The target is a histidine kinase from Nitrospirota, possibly a single domain of it: MLVKTEPKRLLIVDDEPTILLTLSYMLRSEGVEVMTASRLEPAEEALSRYAFDVVIADIRMSGILGIEGLELLSYIKRNWPATHVIVMTAYGSDEIKKEAYGRGADHYYEKPVDIQQLMAHVRSLGVPVKG

The starting antibody Fv, numbered sequentially along each chain: VH: EVQLQESGPSLVKPSQTLSLTCSVTGDSIDAGRRNWIRKFPGNKLEYMGYISFSGSTKYNPSLKSRISITRDTSKNQYYLQLNSVTTEDTATYYCARSEQMHYFAYWGQGTTLTVSS VL: DVLMTQTPLSLPVSLGDQASISCRSSQSIVDSNGDTFLEWYLQKPGQSPKLLIYKVSNRASGVPDRFSGSGSGTDFTLKISRVEAEDLGVYYCFQSLGGSATFGAGTKLELK

The predicted pose of the binder on its target:
């Protein structure tokens, strides 16, 4: 009869609290759970407990030389190749973009992120977010 | 196939530092959490702590002042150090890898370490 | 710390018996999402522990359906519907919610 399906799950990883609040508000909807993490350790804890359909991660979370989001991307793709990863950065370059895609990112954004475009990409990856 | 193997001395004197190595093959140690667990005489198990893919550590609070977990990614090894041991630290020590939903998916064979004068 | 109390500590059986092992936590181990990260492990003689059950009731890959887990809140049970010789060993419950992850003291399943 009715089959209760598991919700789709998003993880947002960014050290900026405003980004976490804004994106989680915009991306929450019925059938979509949104979790947030402000650093790598909480993100790893979430990934160790839950399966995520999409992870949205900031590349640099410890200053301009940080590559935490690229490390996380590689970790996710090594362990869960079906999990989609979108990366964001305030400090982009062609080199970082190539690196992100080379590690298996589905989309790459330079901040500020176009929220409408982000939501469209998340939907195209199979997560029914609403505007 | 993923394999983990513990190594180190089988005997340590009280007040010394216990040091063990987990050697990993078939997997990169930055691919998952790397754990240490011990089994006391009498079959009690104790979770000791982990080192994460990024090198961060988390320890059982009961061991927090004495324990250190480190790694060498170039050797694909991670390490347990336990300071100021007593006879109560006599145990079989295991290394183990976490997976999503399976806290201890892969285990080493275990190595028995005795603390005795 | 969350204390995990296992009973019995020793469980003598005949092959073909049903076996039941209890695990009780000193406080709720349900997380903020309503999930319970309780696992059961079996250690056979001369082997390392192996996962049987995760999240209370889910069998790990390759675990026979004669093993079942149940429970909620603070009370959990592992049942073996028909004990086979390969099932002998020490069973542990394990929780990973809270400040430190903890094992139960173990239940030795052994022949009468």
């Amino acid at each position: 009869m009715l089959v209760k399906t598991e919700p789709k799950r998003l993880l947002i990883v960014d050290d900026e609290p405003t980004i976490l609040l804004t994106l989680s508000y915009m991306l929450r909807s019925e059938g979509v759970e949104v979790m947030t993490a402000s650093r790598l350790e909480p993100a790893e804890e979430a990934l160790s407990r839950y399966a995520f359909d999409v992870v949205i991660a900031d590349i640099r979370m410890s200053g301009i030389l940080g590559i935490e989001g690229l490390e996380l991307l590689s970790y996710i793709k090594r362990n869960w190749p079906a999990t989609h990863v979108i990366v964001m950065t305030a400090y982009g370059s062609d080199e970082i973009k190539k690196e992100a895609y080379g590690r298996g990112a589905d989309h790459y954004y330079e901040k500020p992120v176009d929220i409408q475009q982000l939501m469209a990409h998340v939907r195209s990856l199979g997560v029914p977010v609403k505007g | 196939e993923v394999q983990l193997q513990e190594s180190g001395p089988s005997l340590v004197k009280p007040s010394q530092t216990l040091s063990l190595t987990c050697s990993v093959t078939g997997d990169s140690i930055d691919a998952g959490r790397r754990n240490w667990i011990r089994k006391f005489p009498g079959n009690k198990l104790e979770y000791m702590g982990y080192i994460s893919f990024s090198g961060s550590t988390k320890y059982n609070p009961s061991l927090k002042s004495r324990i250190s977990i480190t790694r060498d990614t170039s050797k694909n090894q991670y390490y347990l150090q336990l300071n100021s041991v007593t006879t109560e630290d006599t145990a079989t020590y295991y290394c183990a890898r976490s997976e999503q939903m399976h806290y201890f998916a892969y285990w080493g064979q275990g190595t028995t370490l005795t603390v005795s004068s | 710390d969350v204390l995990m109390t296992q009973t019995p500590l020793s469980l003598p059986v005949s092959l073909g018996d049903q076996a039941s092992i209890s695990c009780r936590s000193s406080q709720s181990i349900v997380d903020s999402n309503g999930d319970t990260f309780l696992e059961w492990y079996l250690q056979k003689p001369g082997q390392s522990p192996k996962l049987l059950i995760y999240k209370v009731s889910n069998r790990a890959s390759g675990v026979p359906d004669r093993f079942s887990g149940s429970g909620s809140g603070t009370d959990f049970t592992l049942k073996i519907s028909r004990v086979e010789a390969e099932d002998l060993g020490v069973y542990y419950c394990f929780q990973s919610l809270g400040g430190s992850a903890t094992f139960g003291a173990g239940t030795k399943l052994e022949l009468k």

All structures and changes in binding described here are computed, and none has been confirmed by measurement.

## Heavy D30A and R33Y

Heavy D30 forms a salt bridge with target R78, and heavy R33 pairs with target E44 and E45. Replacing them with alanine and tyrosine is predicted to reduce affinity sharply. The variant cannot be placed reliably on the target, plausibly because neither new side chain can supply the charge pairing. The starting design stays.

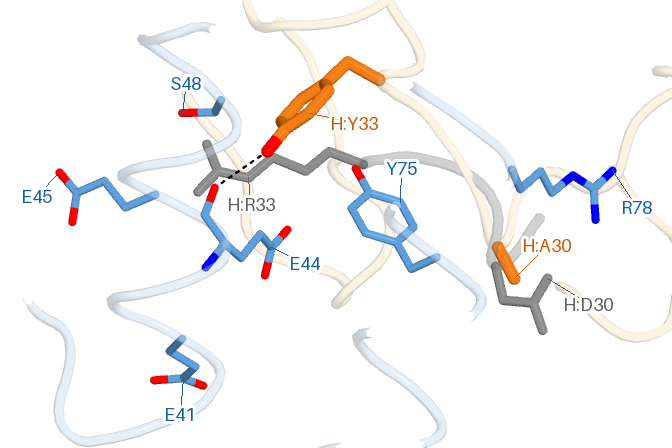
Heavy D30A and R33Y near target E44, E45 and R78, with old side chains gray, new ones orange and target residues blue. Only one of the repeated predictions is pictured each time, with dashes for its possible hydrogen bonds; the discussion ignores those that don't recur across predictions.

## Heavy F53H, light S96D

Heavy F53 rests against target L40, E44, E71, L72 and Y75, while light S96 hydrogen-bonds to target R49. These edits greatly weaken predicted binding and are dropped. No dependable model of the complex emerges. Histidine may be too polar for the leucine-lined patch, although the aspartate could also be responsible.

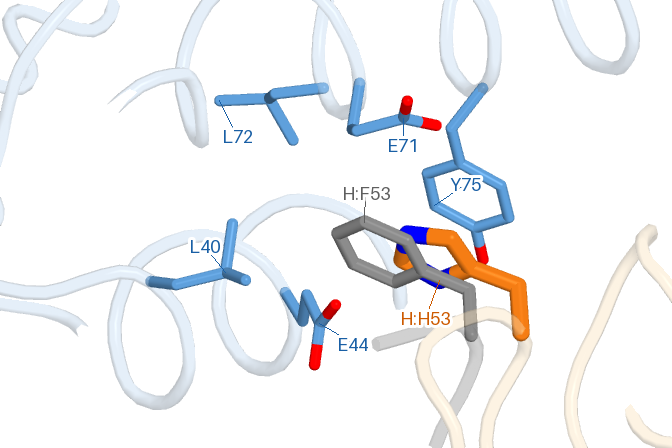
Heavy F53H among target L40, E44, E71, L72 and Y75.

## Heavy A31I, light N33Y

Heavy A31 only grazes target Y75, R78 and N79, and light N33 lies against target Y50, hydrogen-bonding to it. The pair stabilizes the modelled complex, making this the best design so far. Heavy I31 settles against target N79, and light Y33 spans target M35 and Y50. The added nonpolar contact apparently outweighs the loss of two hydrogen bonds, light N33's and one from heavy R97 to target N79.

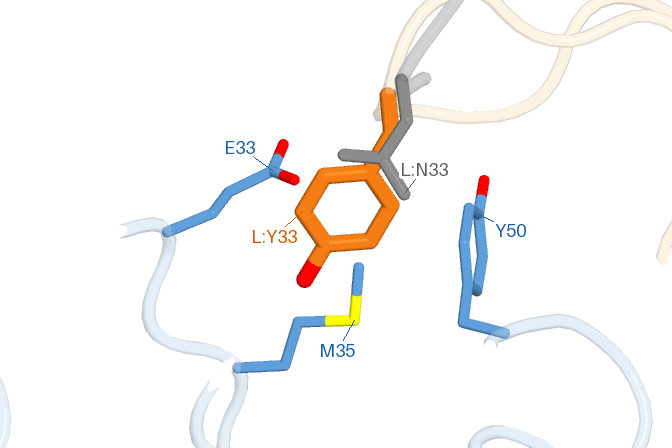
Light N33Y beside target E33, M35 and Y50.

## Heavy Y50K and Q100I, light Y33F

Heavy Y50 skims target E41 and E45. Heavy Q100 hydrogen-bonds to the backbone of target Y50 and contacts that residue, A51 and W80, while light Y33 covers target M35 and Y50. With these edits, predicted binding appears diminished, and none is kept.

Heavy K50 gains salt bridges to target E41 and E45, and light F33 adds contact with target E33 and V34. However, heavy I100, now against target S48 and W80, cannot make glutamine's hydrogen bond. Heavy R33 also trades its bridge to target E44 for a hydrogen bond to S48. These losses may outweigh the gains.

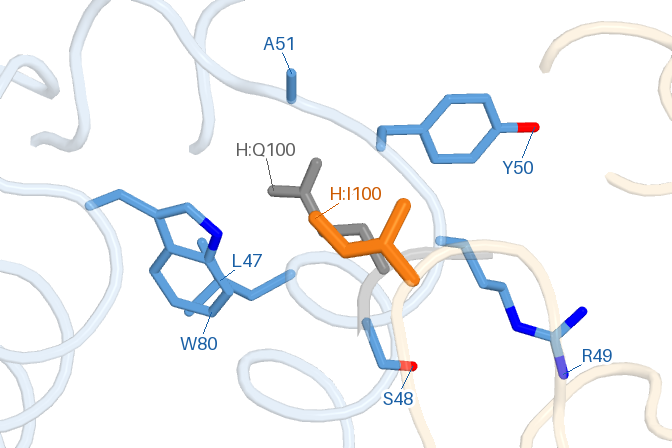
Heavy Q100I beside target residues L47 to A51 and W80.

## Heavy E99L, light Y33E and F37S

Heavy E99 brushes target S48, light Y33 covers target M35 and Y50, and light F37 lies against target R49 and Y50. The variant is predicted to bind far more weakly than the best design so far and is discarded. Its placement is too uncertain to read contacts from, but removing two aromatic rings around target Y50 is a likely cost.

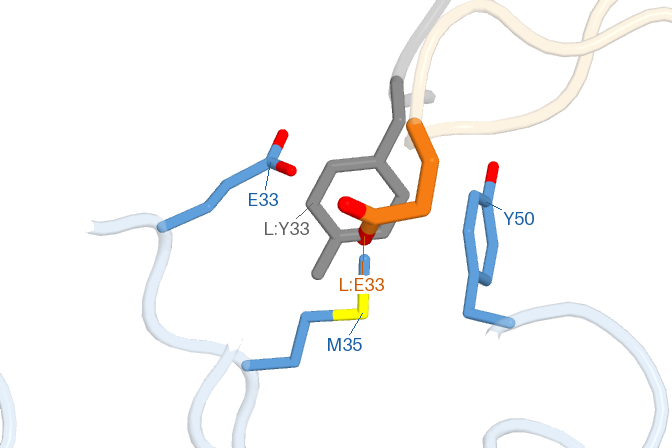
Light Y33E, overlaid on the earlier design's pose, near target E33, M35 and Y50.

## Heavy D30E and M101G

Heavy D30 by now only skirts target Y75, R78 and N79, and heavy M101 makes a backbone-to-backbone hydrogen bond with target S48. The edits enhance predicted affinity, and both are carried forward. Heavy E30 remains peripheral and heavy G101 keeps the backbone bond, so the contacts do not explain the gain.

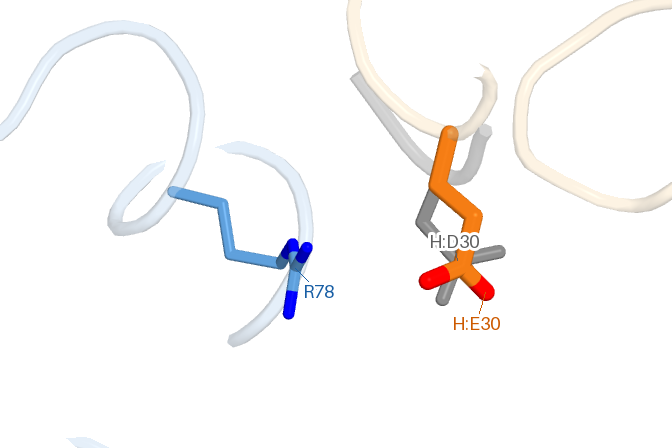
Heavy D30E beside target R78.

## Heavy S54G, light D35E

Heavy S54 sits at the edge of target L40, while light D35 contacts and hydrogen-bonds to target Y50. The pair weakens computed binding and is not adopted. Heavy G54 just reaches target E44, and light E35 stays against target Y50 without the hydrogen bond. That loss, along with the bridge from heavy R33 to target E44, may account for the decline.

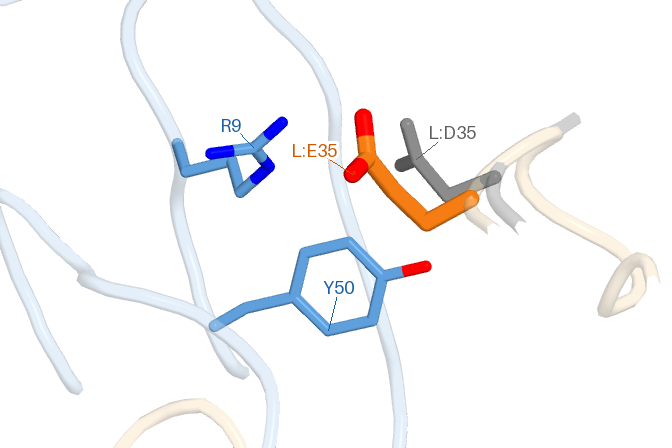
Light D35E near target R9 and Y50.

## Heavy S54G and H102I, light D35E

The same two edits are joined by one at heavy H102, which hydrogen-bonds to target S48 and leans on S48 and R49. This combination stabilizes the predicted complex and becomes the best design so far.

Heavy H102I is the only difference from the previous variant, so it earns the credit in this background. Yet neither heavy I102 nor G54 makes a lasting target contact, and light Y33 lets go of target Y50, which light E35 still touches. The benefit may be indirect, perhaps through loop shape or removal of a poorly accommodated polar ring.

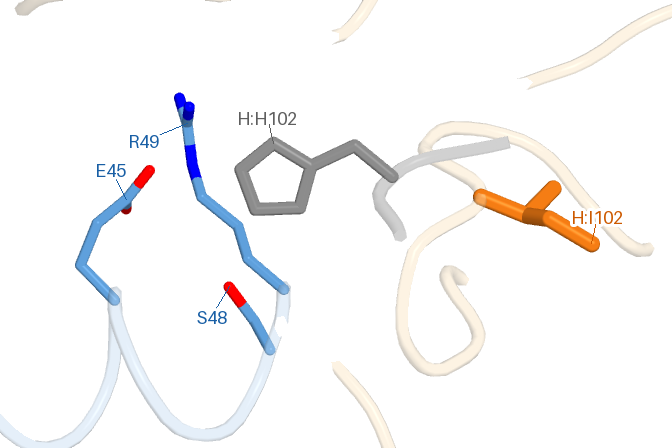
Heavy H102I near target E45, S48 and R49.

## Light Y33S and G98V

Light Y33 rests on target M35, and light G98 is marginally in contact with target R49. With serine and valine there, modelled binding appears diminished, so neither is retained. Light S33 hydrogen-bonds to target E33, while light V98 finds no stable partner. An exposed hydrogen bond is probably poor compensation for a ring against methionine.

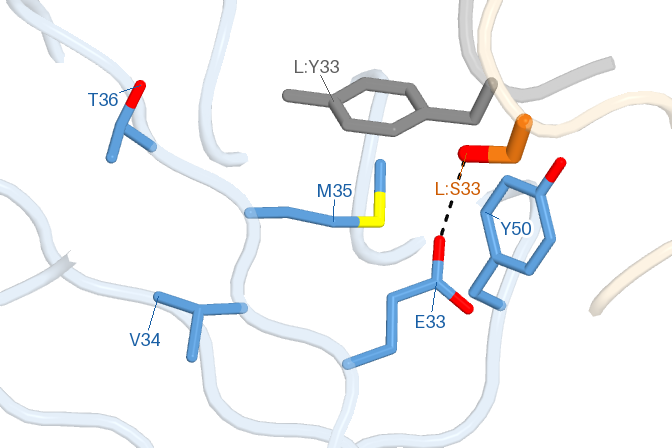
Light Y33S near target E33, V34, M35, T36 and Y50.

## Heavy G101I, light Y33N

Heavy G101 holds the backbone hydrogen bond to target S48, and light Y33 contacts target M35. The variant is expected to bind much more weakly than the best design so far, which stands. Light N33 touches target M35 and regains its hydrogen bond to Y50, and heavy R33 picks up target S48. Heavy I101, however, loses the backbone bond. Its branched side chain may distort a loop that tolerated both methionine and glycine.

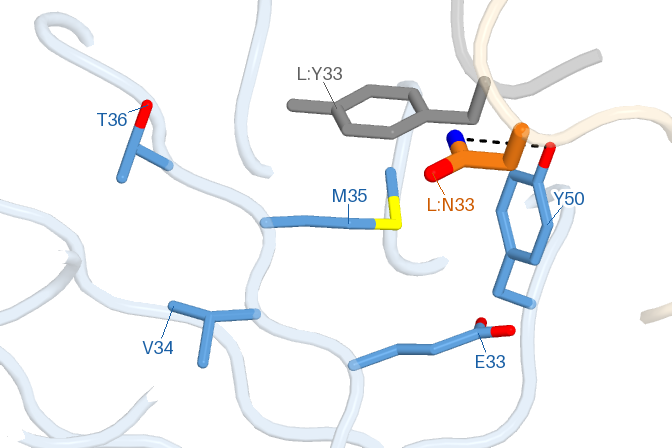
Light Y33N near target E33, V34, M35, T36 and Y50.

## Heavy F53Y, light S96V

Heavy F53 nestles against target L40, E44, L72 and Y75, and the backbone of light S96 hydrogen-bonds to target R49. These edits reduce predicted affinity steeply and are dropped. Heavy Y53 gains a hydrogen bond to target E44 but loses L40, while light V96 touches target R49 without the backbone bond. Either loss could be to blame.

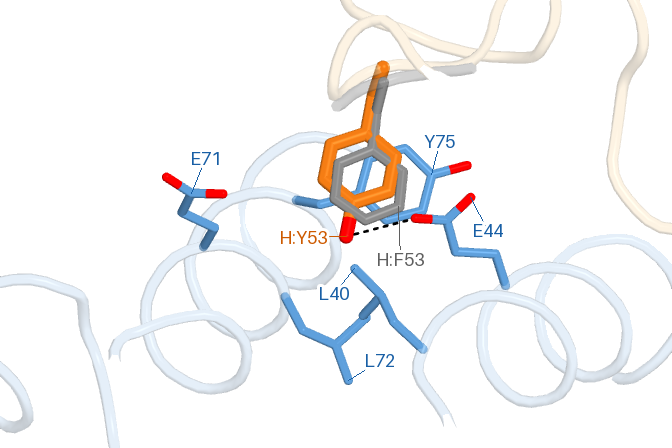
Heavy F53Y among target L40, E44, E71, L72 and Y75.

## Heavy F53Y and G101K

Heavy F53, in the same patch, is now edited together with heavy G101, the backbone partner of target S48. The pair greatly weakens predicted binding and is set aside. Tyrosine again loses target L40, suggesting that its hydroxyl fits poorly, and heavy K101 makes no sustained contact. Extra contacts from heavy Q100 to target S48 and R49, and from light Y33 to target Y50, apparently cannot compensate.

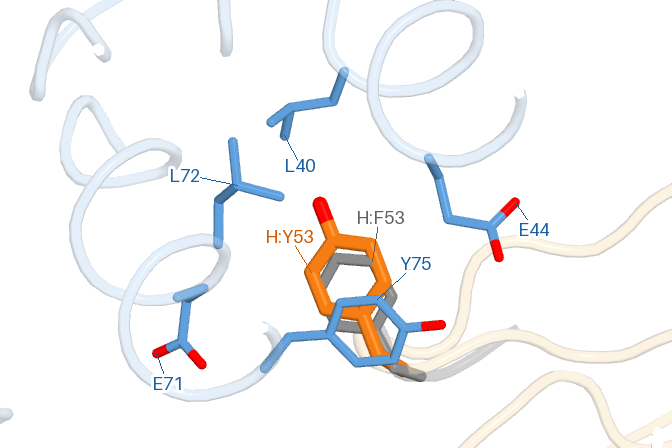
Heavy F53Y with target L40, E44, E71, L72 and Y75.

## Heavy E99H, light Y33W and L97D

Heavy E99 and light L97 only graze target S48 and R49, respectively, while light Y33 sits on target M35. The edits strongly destabilize the modelled complex and are not kept. Heavy H99 and light D97 remain marginal, light W33 spreads over target M35, A46 and Y50, and light D31 and S96 gain polar bonds to target R49. The contacts offer no explanation for the decline.

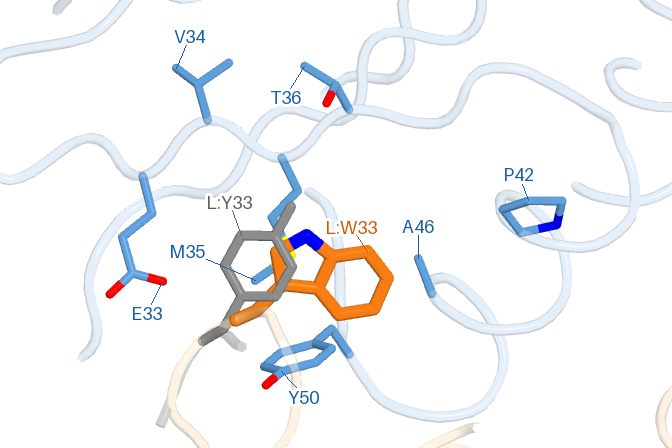
Light Y33W near target M35, P42, A46 and Y50.

## Light F37Q and L97N

Light F37 lies against target R49 and Y50, with light L97 at the fringe of R49. With these edits, predicted binding appears much diminished, and both are discarded. Light Q37 keeps target R49 but loses Y50, light N97 stays peripheral, and heavy Y50 gains a hydrogen bond to target E41. The missing ring is a plausible cause, although both variants that replace light L97 also fare badly.

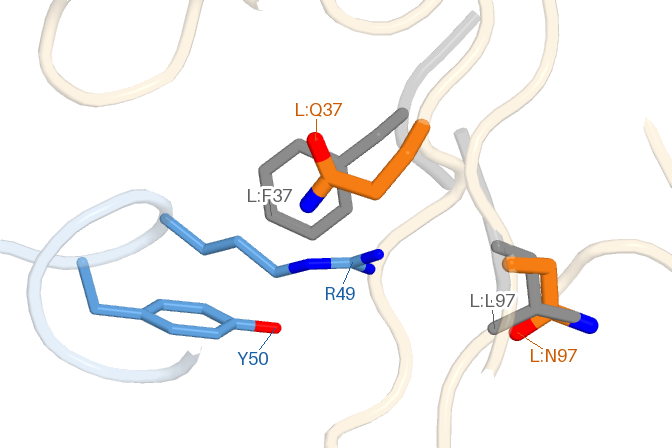
Light F37Q and L97N beside target R49 and Y50.

## What the target wants

The best design overall carries heavy D30E, A31I, S54G, M101G and H102I, with light N33Y and D35E: VH: EVQLQESGPSLVKPSQTLSLTCSVTGDSIEIGRRNWIRKFPGNKLEYMGYISFGGSTKYNPSLKSRISITRDTSKNQYYLQLNSVTTEDTATYYCARSEQGIYFAYWGQGTTLTVSS VL: DVLMTQTPLSLPVSLGDQASISCRSSQSIVDSYGETFLEWYLQKPGQSPKLLIYKVSNRASGVPDRFSGSGSGTDFTLKISRVEAEDLGVYYCFQSLGGSATFGAGTKLELK

It is predicted to bind far better than the starting design, and its modelled interface is moderately confident.

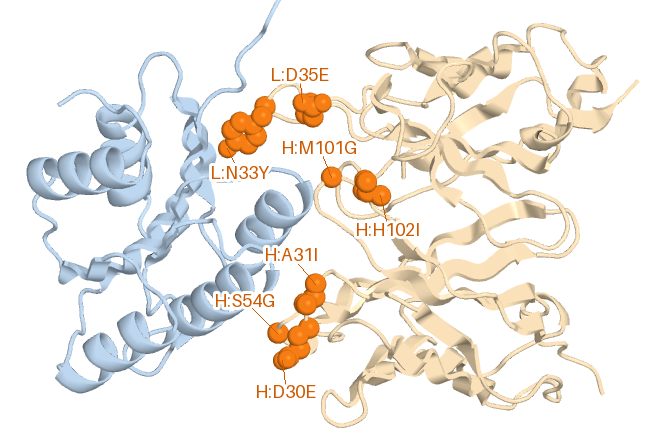
The whole final complex, with the target pale blue, the binder pale orange and side chains that differ from the start as orange spheres.

Since the edits came in groups, most preferences are inferences. On the target's helices, the predictions favor phenylalanine at heavy 53 against L40, L72 and Y75, and arginine at heavy 33 opposite E45. Heavy E30 and I31 cover target R78 and N79, with the backbone of heavy G32 bonding to N79.

Around target L47 to Y50, they favor backbone hydrogen bonds, made by the side chain of heavy Q100 and the main chain of heavy G101 and light S96. Light F37 supplies a ring against target R49 and Y50, light D31 hydrogen-bonds to Y50, and light Y33 covers target M35. Heavy 102 does better as isoleucine than as histidine, despite losing contact.

The predictions argue against polar rings at heavy 53, isoleucine or lysine at heavy 101, and polar replacements for light Y33, F37 or L97. Added salt bridges or a larger contact area do not by themselves ensure better predicted binding.